# Editing a minibinder against a bacterial TIGR02450 family Trp-rich protein

Target, a TIGR02450 family Trp-rich protein: MTKRRQLPSKAFTINAPWTALVPVSGWRHYRISATIPASRSDTKLPMIEMMAVCDRAVRFWLSKQELVADLNWVTGWRD

Starting binder: SAREFLEEVARLLRKLPDAEGVALDIKSQVKDRIARGRDEEAREVIRLIEAELPSMSPEDREIFEKLVREIRELLQ

Computed backbone of the complex, before any changes:
């Protein structure tokens, strides 16, 4: 069912823009505000923090694998 | 409420890092308001944007002028 997408490495760097096709926590447009490599994370997975461009208090963590697998998320700021 | 929505839009227009992303979130919310029959709120968003245009950088102004045109098209 879920396929691993081929995404450029730049999509996972600090400040990389992403869009939620269906709003997440009330917002659609995000940027990566922080990353933790697998070797340093509590989950043993590479972790990414998303931050809403309209509200810096709206931020949450997910694993890189979860982000890639979730088709609600697309690279770039899209309509 | 309409007042809360419009106050949030006004706040966003004064705080514009990532202007393209901000404009796209405003557009999404305006589309939702129009879908709910709240066209006058969408018209007020146009007025709020137009009031802020003179204070914007040329790059940001282009983004928000485009947003105004898009909202007008949605209201047709």
């Amino acid at each position: 069912m879920t396929k691993r997408r081929q995404l450029p490495s730049k999509a996972f760097t600090i400040n990389a823009p992403w869009t939620a096709l269906v709003p997440v926590s009330g917002w659609r447009h995000y940027r990566i505000s922080a990353t933790i490599p697998a070797s340093r994370s509590d989950t043993k997975l590479p972790m990414i923090e998303m931050m809403a461009v309209c509200d810096r208090a709206v931020r949450f963590w997910l694993s890189k694998q979860e982000l890639v697998a979730d088709l609600n998320w697309v690279t770039g700021w899209r309509d | 409420s309409a007042r809360e929505f419009l106050e949030e839009v006004a706040r966003l227009l004064r705080k514009l890092p990532d202007a393209e992303g901000v404009a796209l979130d405003i557009k999404s919310q305006v589309k939702d308001r129009i879908a709910r029959g709240r066209d006058e709120e969408a018209r007020e968003v146009i007025r709020l944007i137009e009031a802020e245009l003179p204070s914007m950088s040329p790059e940001d102004r282009e983004i928000f002028e485009k947003l105004v045109r898009e909202i007008r098209e949605l209201l047709q």

All structures and outcomes here are computed predictions, and none is a measurement.

## Step 1: Leu12→Asn

Problem: Leu12, in the binder's first helix, rests against target Trp27 and Cys54. Claim: the Leu12→Asn variant is predicted to bind better than the starting design. Agree or disagree?

Solution: Disagree; it is predicted to bind far worse. Asn12 hydrogen-bonds to the target's Cys54 backbone but leaves Trp27. Binder Arg11 loses its own bond to that backbone, and binder Lys31 its salt bridge to target Asp79. In this setting, the new polar contact may not repay those losses.

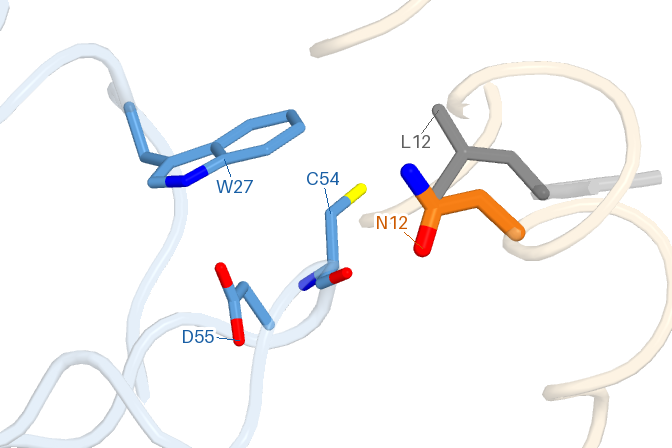
Leu12→Asn beside target Trp27, Cys54 and Asp55, with the old side chain gray, the new one orange and the target's residues blue. Here and below, any dashes link polar atoms that lie close in one sampled model; the discussion ignores those that don't recur across predictions.

## Step 2: Asp25→Glu

Problem: Asp25, in the binder's second helix, touches target Trp27 and Cys54 and hydrogen-bonds to His29 and the backbone of Arg28 and His29. I'm deciding whether to order the Asp25→Glu variant. Is it expected to bind better or worse?

Solution: Neither; predicted binding is about the same, so the starting design stays. Glu25 makes the same contacts. Binder Gln29 gains a hydrogen bond to the target's Gly26 backbone while binder Leu12 leaves target Trp27, changes that may cancel.

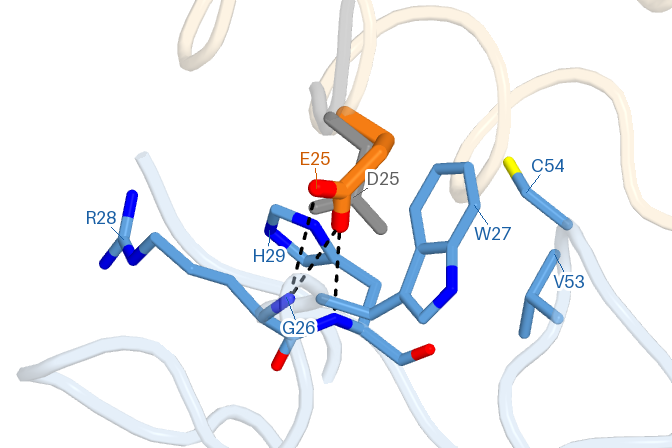
Asp25→Glu with target Trp27, Arg28, His29 and Cys54.

## Step 3: Gln29→Arg

Problem: Gln29, in the binder's second helix, only grazes target Gly26 and Trp27. Characterise the predicted effect of Gln29→Arg on binding.

Solution: Strongly unfavourable: modelled binding suffers, and the variant cannot be placed reliably on the target. No contacts are available to explain why.

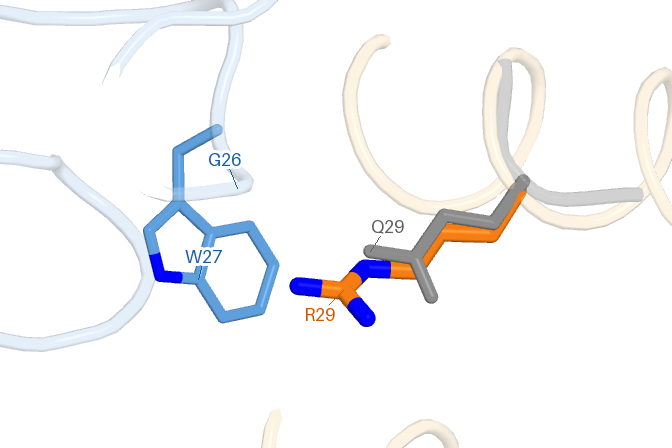
Gln29→Arg overlaid on the earlier design's pose, near target Gly26 and Trp27.

## Step 4: Pro17→Glu

Problem: Pro17, in the loop between those binder helices, has no steady target contact. Does Pro17→Glu make this a better binder in the predictions?

Solution: Yes, predicted binding improves, and this becomes the best design so far. Glu17 forms a salt bridge with target Arg56. The new charge pair probably outweighs the contacts lost elsewhere, including that of binder Leu12 with target Trp27.

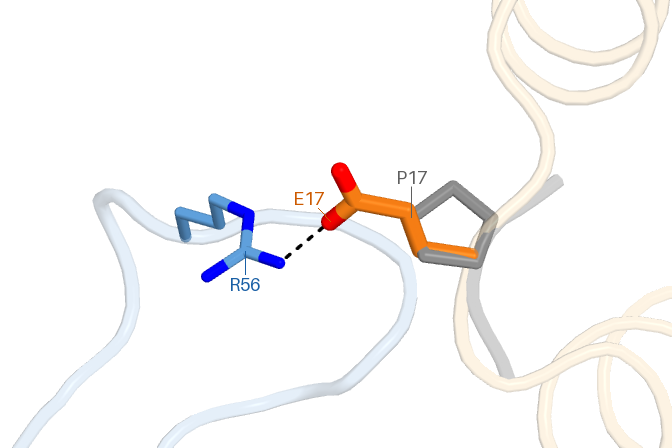
Pro17→Glu with target Arg56.

## Step 5: Leu12→Tyr

Problem: Binder Leu12 now touches only target Cys54. Claim: the Leu12→Tyr variant is predicted to bind better than the best design so far. Agree or disagree?

Solution: Disagree; computed binding is far worse. Tyr12 reaches target Trp27 as well as Cys54, but binder Glu8 and Arg11 lose their respective contacts with those residues. The ring may crowd its neighbours along the helix.

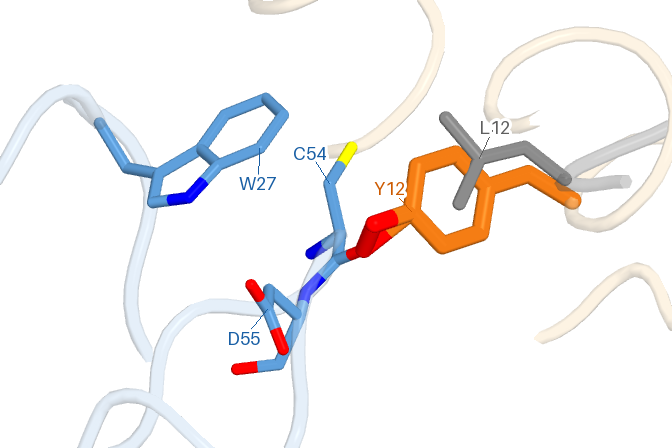
Leu12→Tyr with target Trp27, Cys54 and Asp55.

## Step 6: Asp25→Glu

Problem: With Glu17 in the binder, Asp25 retains its hydrogen bonds but no longer nestles against target Arg28. I'm weighing an order for Asp25→Glu in this background. Should I expect better or worse binding?

Solution: Better; predicted binding improves, and Glu25 is kept. It restores the packing against target Arg28, while binder Ser28 hydrogen-bonds to that arginine and binder Gln29 to the target's Gly26 backbone. The extra reach may matter now because there are contacts to recover that were intact in step 2.

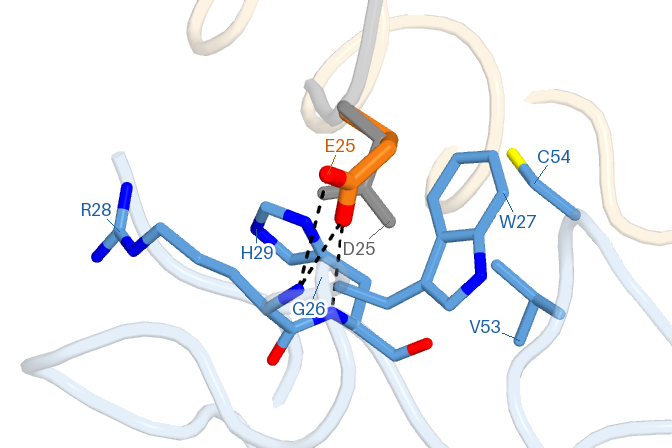
Asp25→Glu with target Gly26, Trp27, Arg28 and His29.

## Step 7: Leu12→Phe

Problem: Binder Leu12 still lies against target Cys54. Characterise the predicted effect of Leu12→Phe.

Solution: Unfavourable: predicted binding falls sharply. Phe12 adds contact with target Trp27, but binder Glu8 loses it, and binder Gln29 loses its bond to target Gly26. Since tyrosine fared similarly, ring bulk is a likelier cause than the hydroxyl.

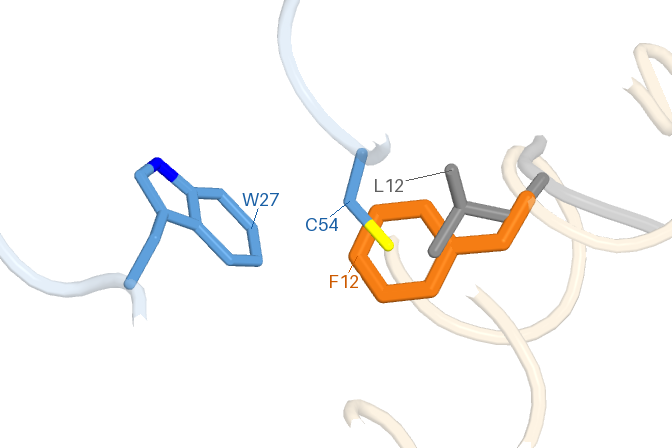
Leu12→Phe with target Trp27 and Cys54.

## Step 8: Val22→Leu

Problem: Val22, in the binder's second helix, sits against target Cys54. Is Val22→Leu expected to make a better binder?

Solution: No, a far worse one is predicted. Leu22 merely brushes target Val53 and Cys54, and binder Glu8 and Arg11 lose their contacts with target Trp27 and Cys54. Compact valine probably fits a space that the longer leucine cannot.

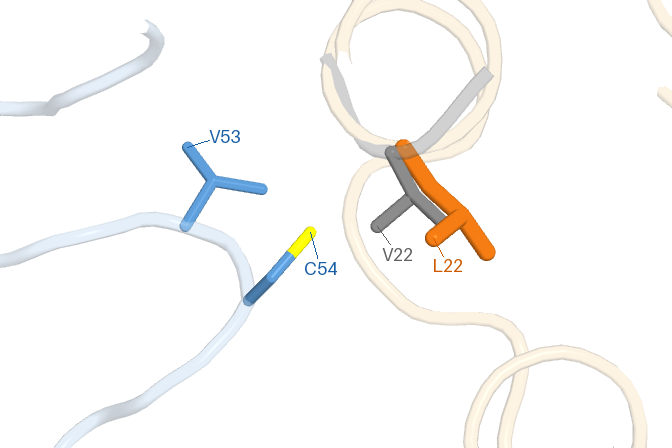
Val22→Leu with target Val53 and Cys54.

## Step 9: Glu8→Met and Leu12→Asn

Problem: In the binder's first helix, Glu8 touches target Trp27 and lies near the like-charged target Asp55, while Leu12 touches target Cys54. Claim: Glu8→Met with Leu12→Asn is predicted to beat the best design so far. Agree or disagree?

Solution: Agree, it is predicted to bind better, and both edits carry forward. Met8 lies against target Trp27 and Cys54, and Asn12 bonds to the Cys54 backbone in place of binder Arg11. Methionine plausibly removes a repulsion and supplies the nonpolar contact that asparagine gave up in step 1. Neither edit is tested alone in this background, so the credit belongs to the pair.

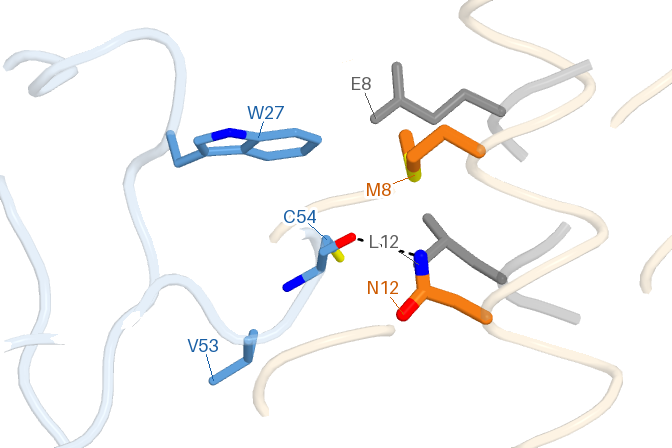
Glu8→Met and Leu12→Asn with target Trp27, Val53 and Cys54.

## Step 10: Asp18→Glu and Glu25→Ser

Problem: Binder loop residue Asp18 pairs with target Arg31 and touches Val53 and Trp77; binder Glu25 bonds to the target's Arg28 and His29 backbone. If I order Asp18→Glu with Glu25→Ser, should I expect better or worse binding?

Solution: Worse; modelled binding drops. Glu18 keeps the salt bridge but leaves target Val53. Ser25 still bonds to target His29 but loses the backbone bonds. Serine is probably too short, although either edit could contribute.

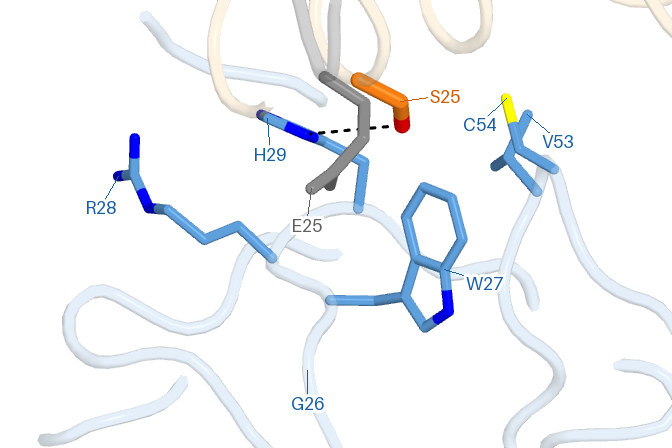
Glu25→Ser with target Trp27, Arg28, His29 and Cys54.

## Step 11: Lys27→Leu

Problem: Lys27, in the binder's second helix, forms a salt bridge with target Asp79. Characterise the predicted effect of Lys27→Leu.

Solution: Neutral: computed binding is essentially unaltered, and Lys27 stays. Leu27 hardly reaches target Asp79, but binder Lys31 takes over the bridge and binder Asp18 gains one with target Arg56, which may compensate.

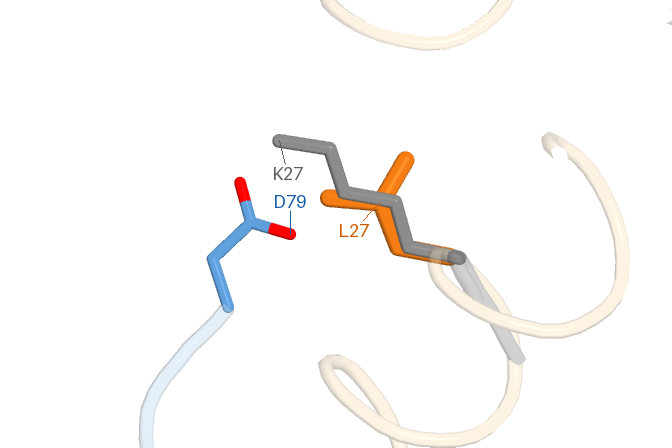
Lys27→Leu with target Asp79.

## Step 12: Leu24→Met and Glu25→Tyr

Problem: In the binder's second helix, Leu24 contacts target His29, Trp77, Arg78 and Asp79, while Glu25 holds the target's Arg28 and His29 backbone. Do Leu24→Met and Glu25→Tyr make a better predicted binder?

Solution: No, a far worse one is predicted, with no dependable binding arrangement. A bulky ring probably cannot replace the carboxylate's hydrogen bonds, but the two edits' effects cannot be separated.

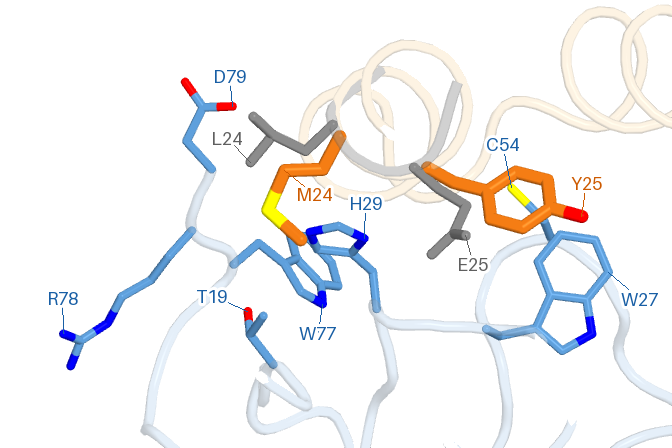
Leu24→Met and Glu25→Tyr overlaid on the earlier design's pose, near target Trp27, His29, Cys54 and Trp77.

## Step 13: Met8→Gln and Glu25→Lys

Problem: Binder Met8 and Glu25 both touch target Trp27 and Cys54, and Glu25 also bonds to target Arg28 and His29. Claim: Met8→Gln with Glu25→Lys improves predicted binding. Agree or disagree?

Solution: Disagree; predicted binding is far worse, and the binder's placement is uncertain. Reversing the charge beside target Arg28 could be responsible, as could making binder position 8 polar.

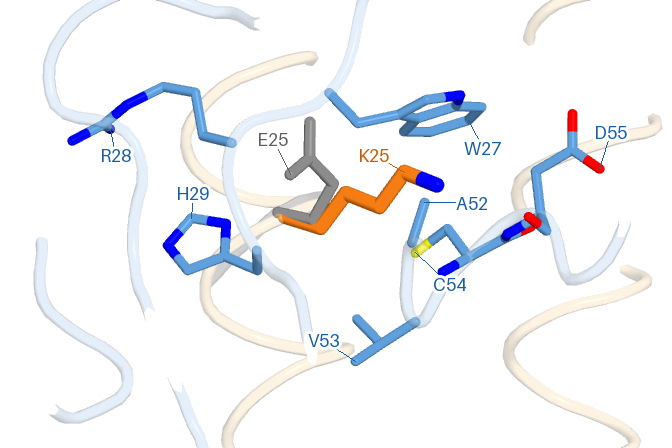
Glu25→Lys overlaid on the earlier design's pose, near target Trp27, Arg28, His29 and Cys54.

## Step 14: Gly21→Glu

Problem: Gly21, in the binder's second helix, skims target His29, Val53 and Trp77. I'm considering ordering Gly21→Glu. Is it expected to bind better or worse than the best design so far?

Solution: Worse; predicted binding drops steeply. Glu21 forms a salt bridge with target Arg31, touches Val53 and hydrogen-bonds to Trp77. However, binder Asp18 comes away from target Val53 and Trp77, and binder Met8 from target Cys54, suggesting that the added side chain disturbs the surrounding fit.

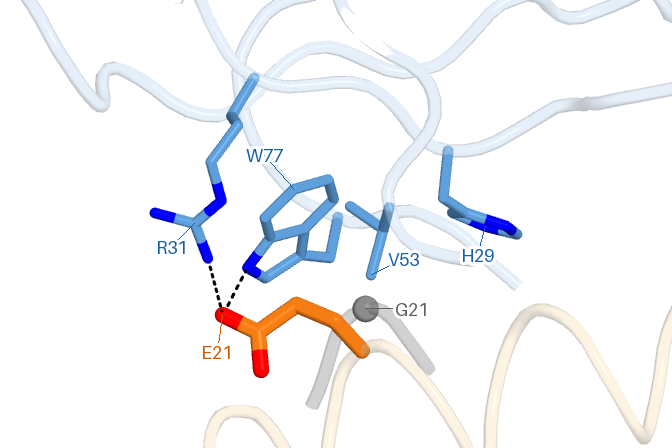
Gly21→Glu with target His29, Arg31, Val53 and Trp77.

## Step 15: Asn12→Val

Problem: Binder Asn12 touches target Cys54 and bonds to its backbone. Characterise the predicted effect of Asn12→Val.

Solution: Neutral: modelled binding is about the same, so Asn12 remains. Val12 keeps the packing, and binder Arg11 resumes the backbone bond, apparently standing in for asparagine.

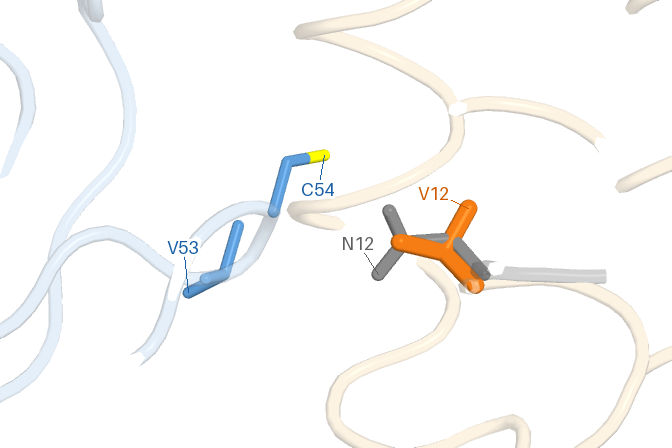
Asn12→Val with target Val53 and Cys54.

## Step 16: Gly21→Ser

Problem: Binder Gly21 makes only glancing contact with target His29, Val53 and Trp77. Does Gly21→Ser make a better binder in the predictions?

Solution: No, a worse one is predicted. Ser21 meets target Val53 and Trp77, but binder Met8, Asp18 and Glu25 lose packing against target Cys54, Val53 and Arg28, respectively. Even a small side chain seems to hinder close approach, though less than glutamate does.

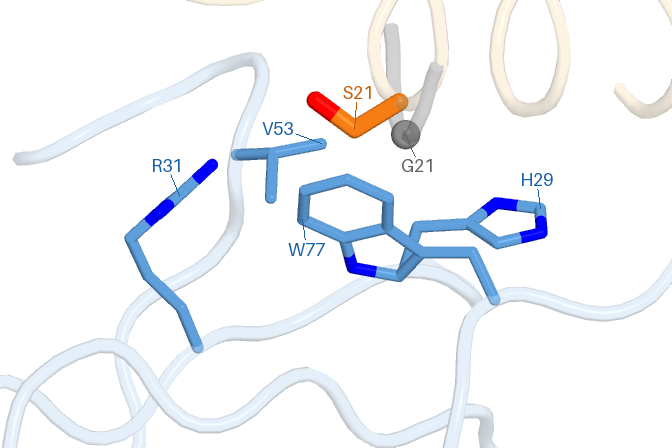
Gly21→Ser with target His29, Arg31, Val53 and Trp77.

## What this target wants from a binder

The best design overall comes from step 9. It carries Glu8→Met, Leu12→Asn, Pro17→Glu and Asp25→Glu, and is predicted to bind far better than the start, with a confidently modelled interface.

Final binder: SAREFLEMVARNLRKLEDAEGVALEIKSQVKDRIARGRDEEAREVIRLIEAELPSMSPEDREIFEKLVREIRELLQ

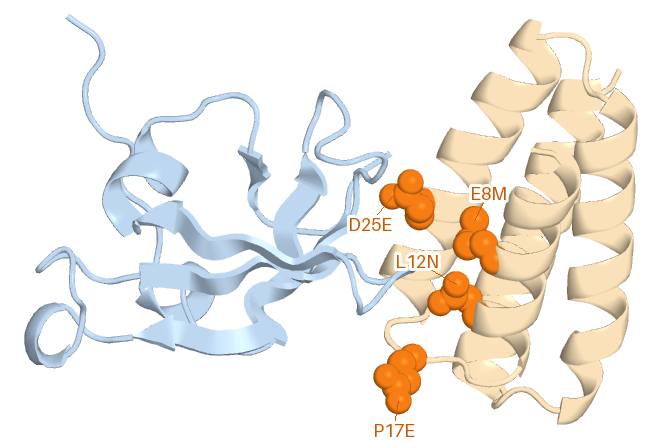
The final complex, with the target pale blue, the binder pale orange and side chains that differ from the start as orange spheres.

The predictions favor an acid at binder position 25 to hydrogen-bond with the target's Arg28 and His29 backbone, with glutamate preferred once binder Glu17 is present. They also favor acids at binder positions 17 and 18, facing target Arg56 and Arg31.

Nonpolar contact comes from binder Met8 against target Trp27 and Cys54, binder Val22 against Cys54, and binder Leu24 against Trp77 and its neighbours. Alongside Met8, binder position 12 accepts a compact asparagine or valine. The salt bridge from binder Lys27 appears replaceable.

The predictions favor keeping binder Gly21 and avoiding aromatic rings at position 12, leucine at 22 and arginine at 29. Serine, tyrosine and lysine at binder position 25 also fare poorly, although each is tried only with a second edit.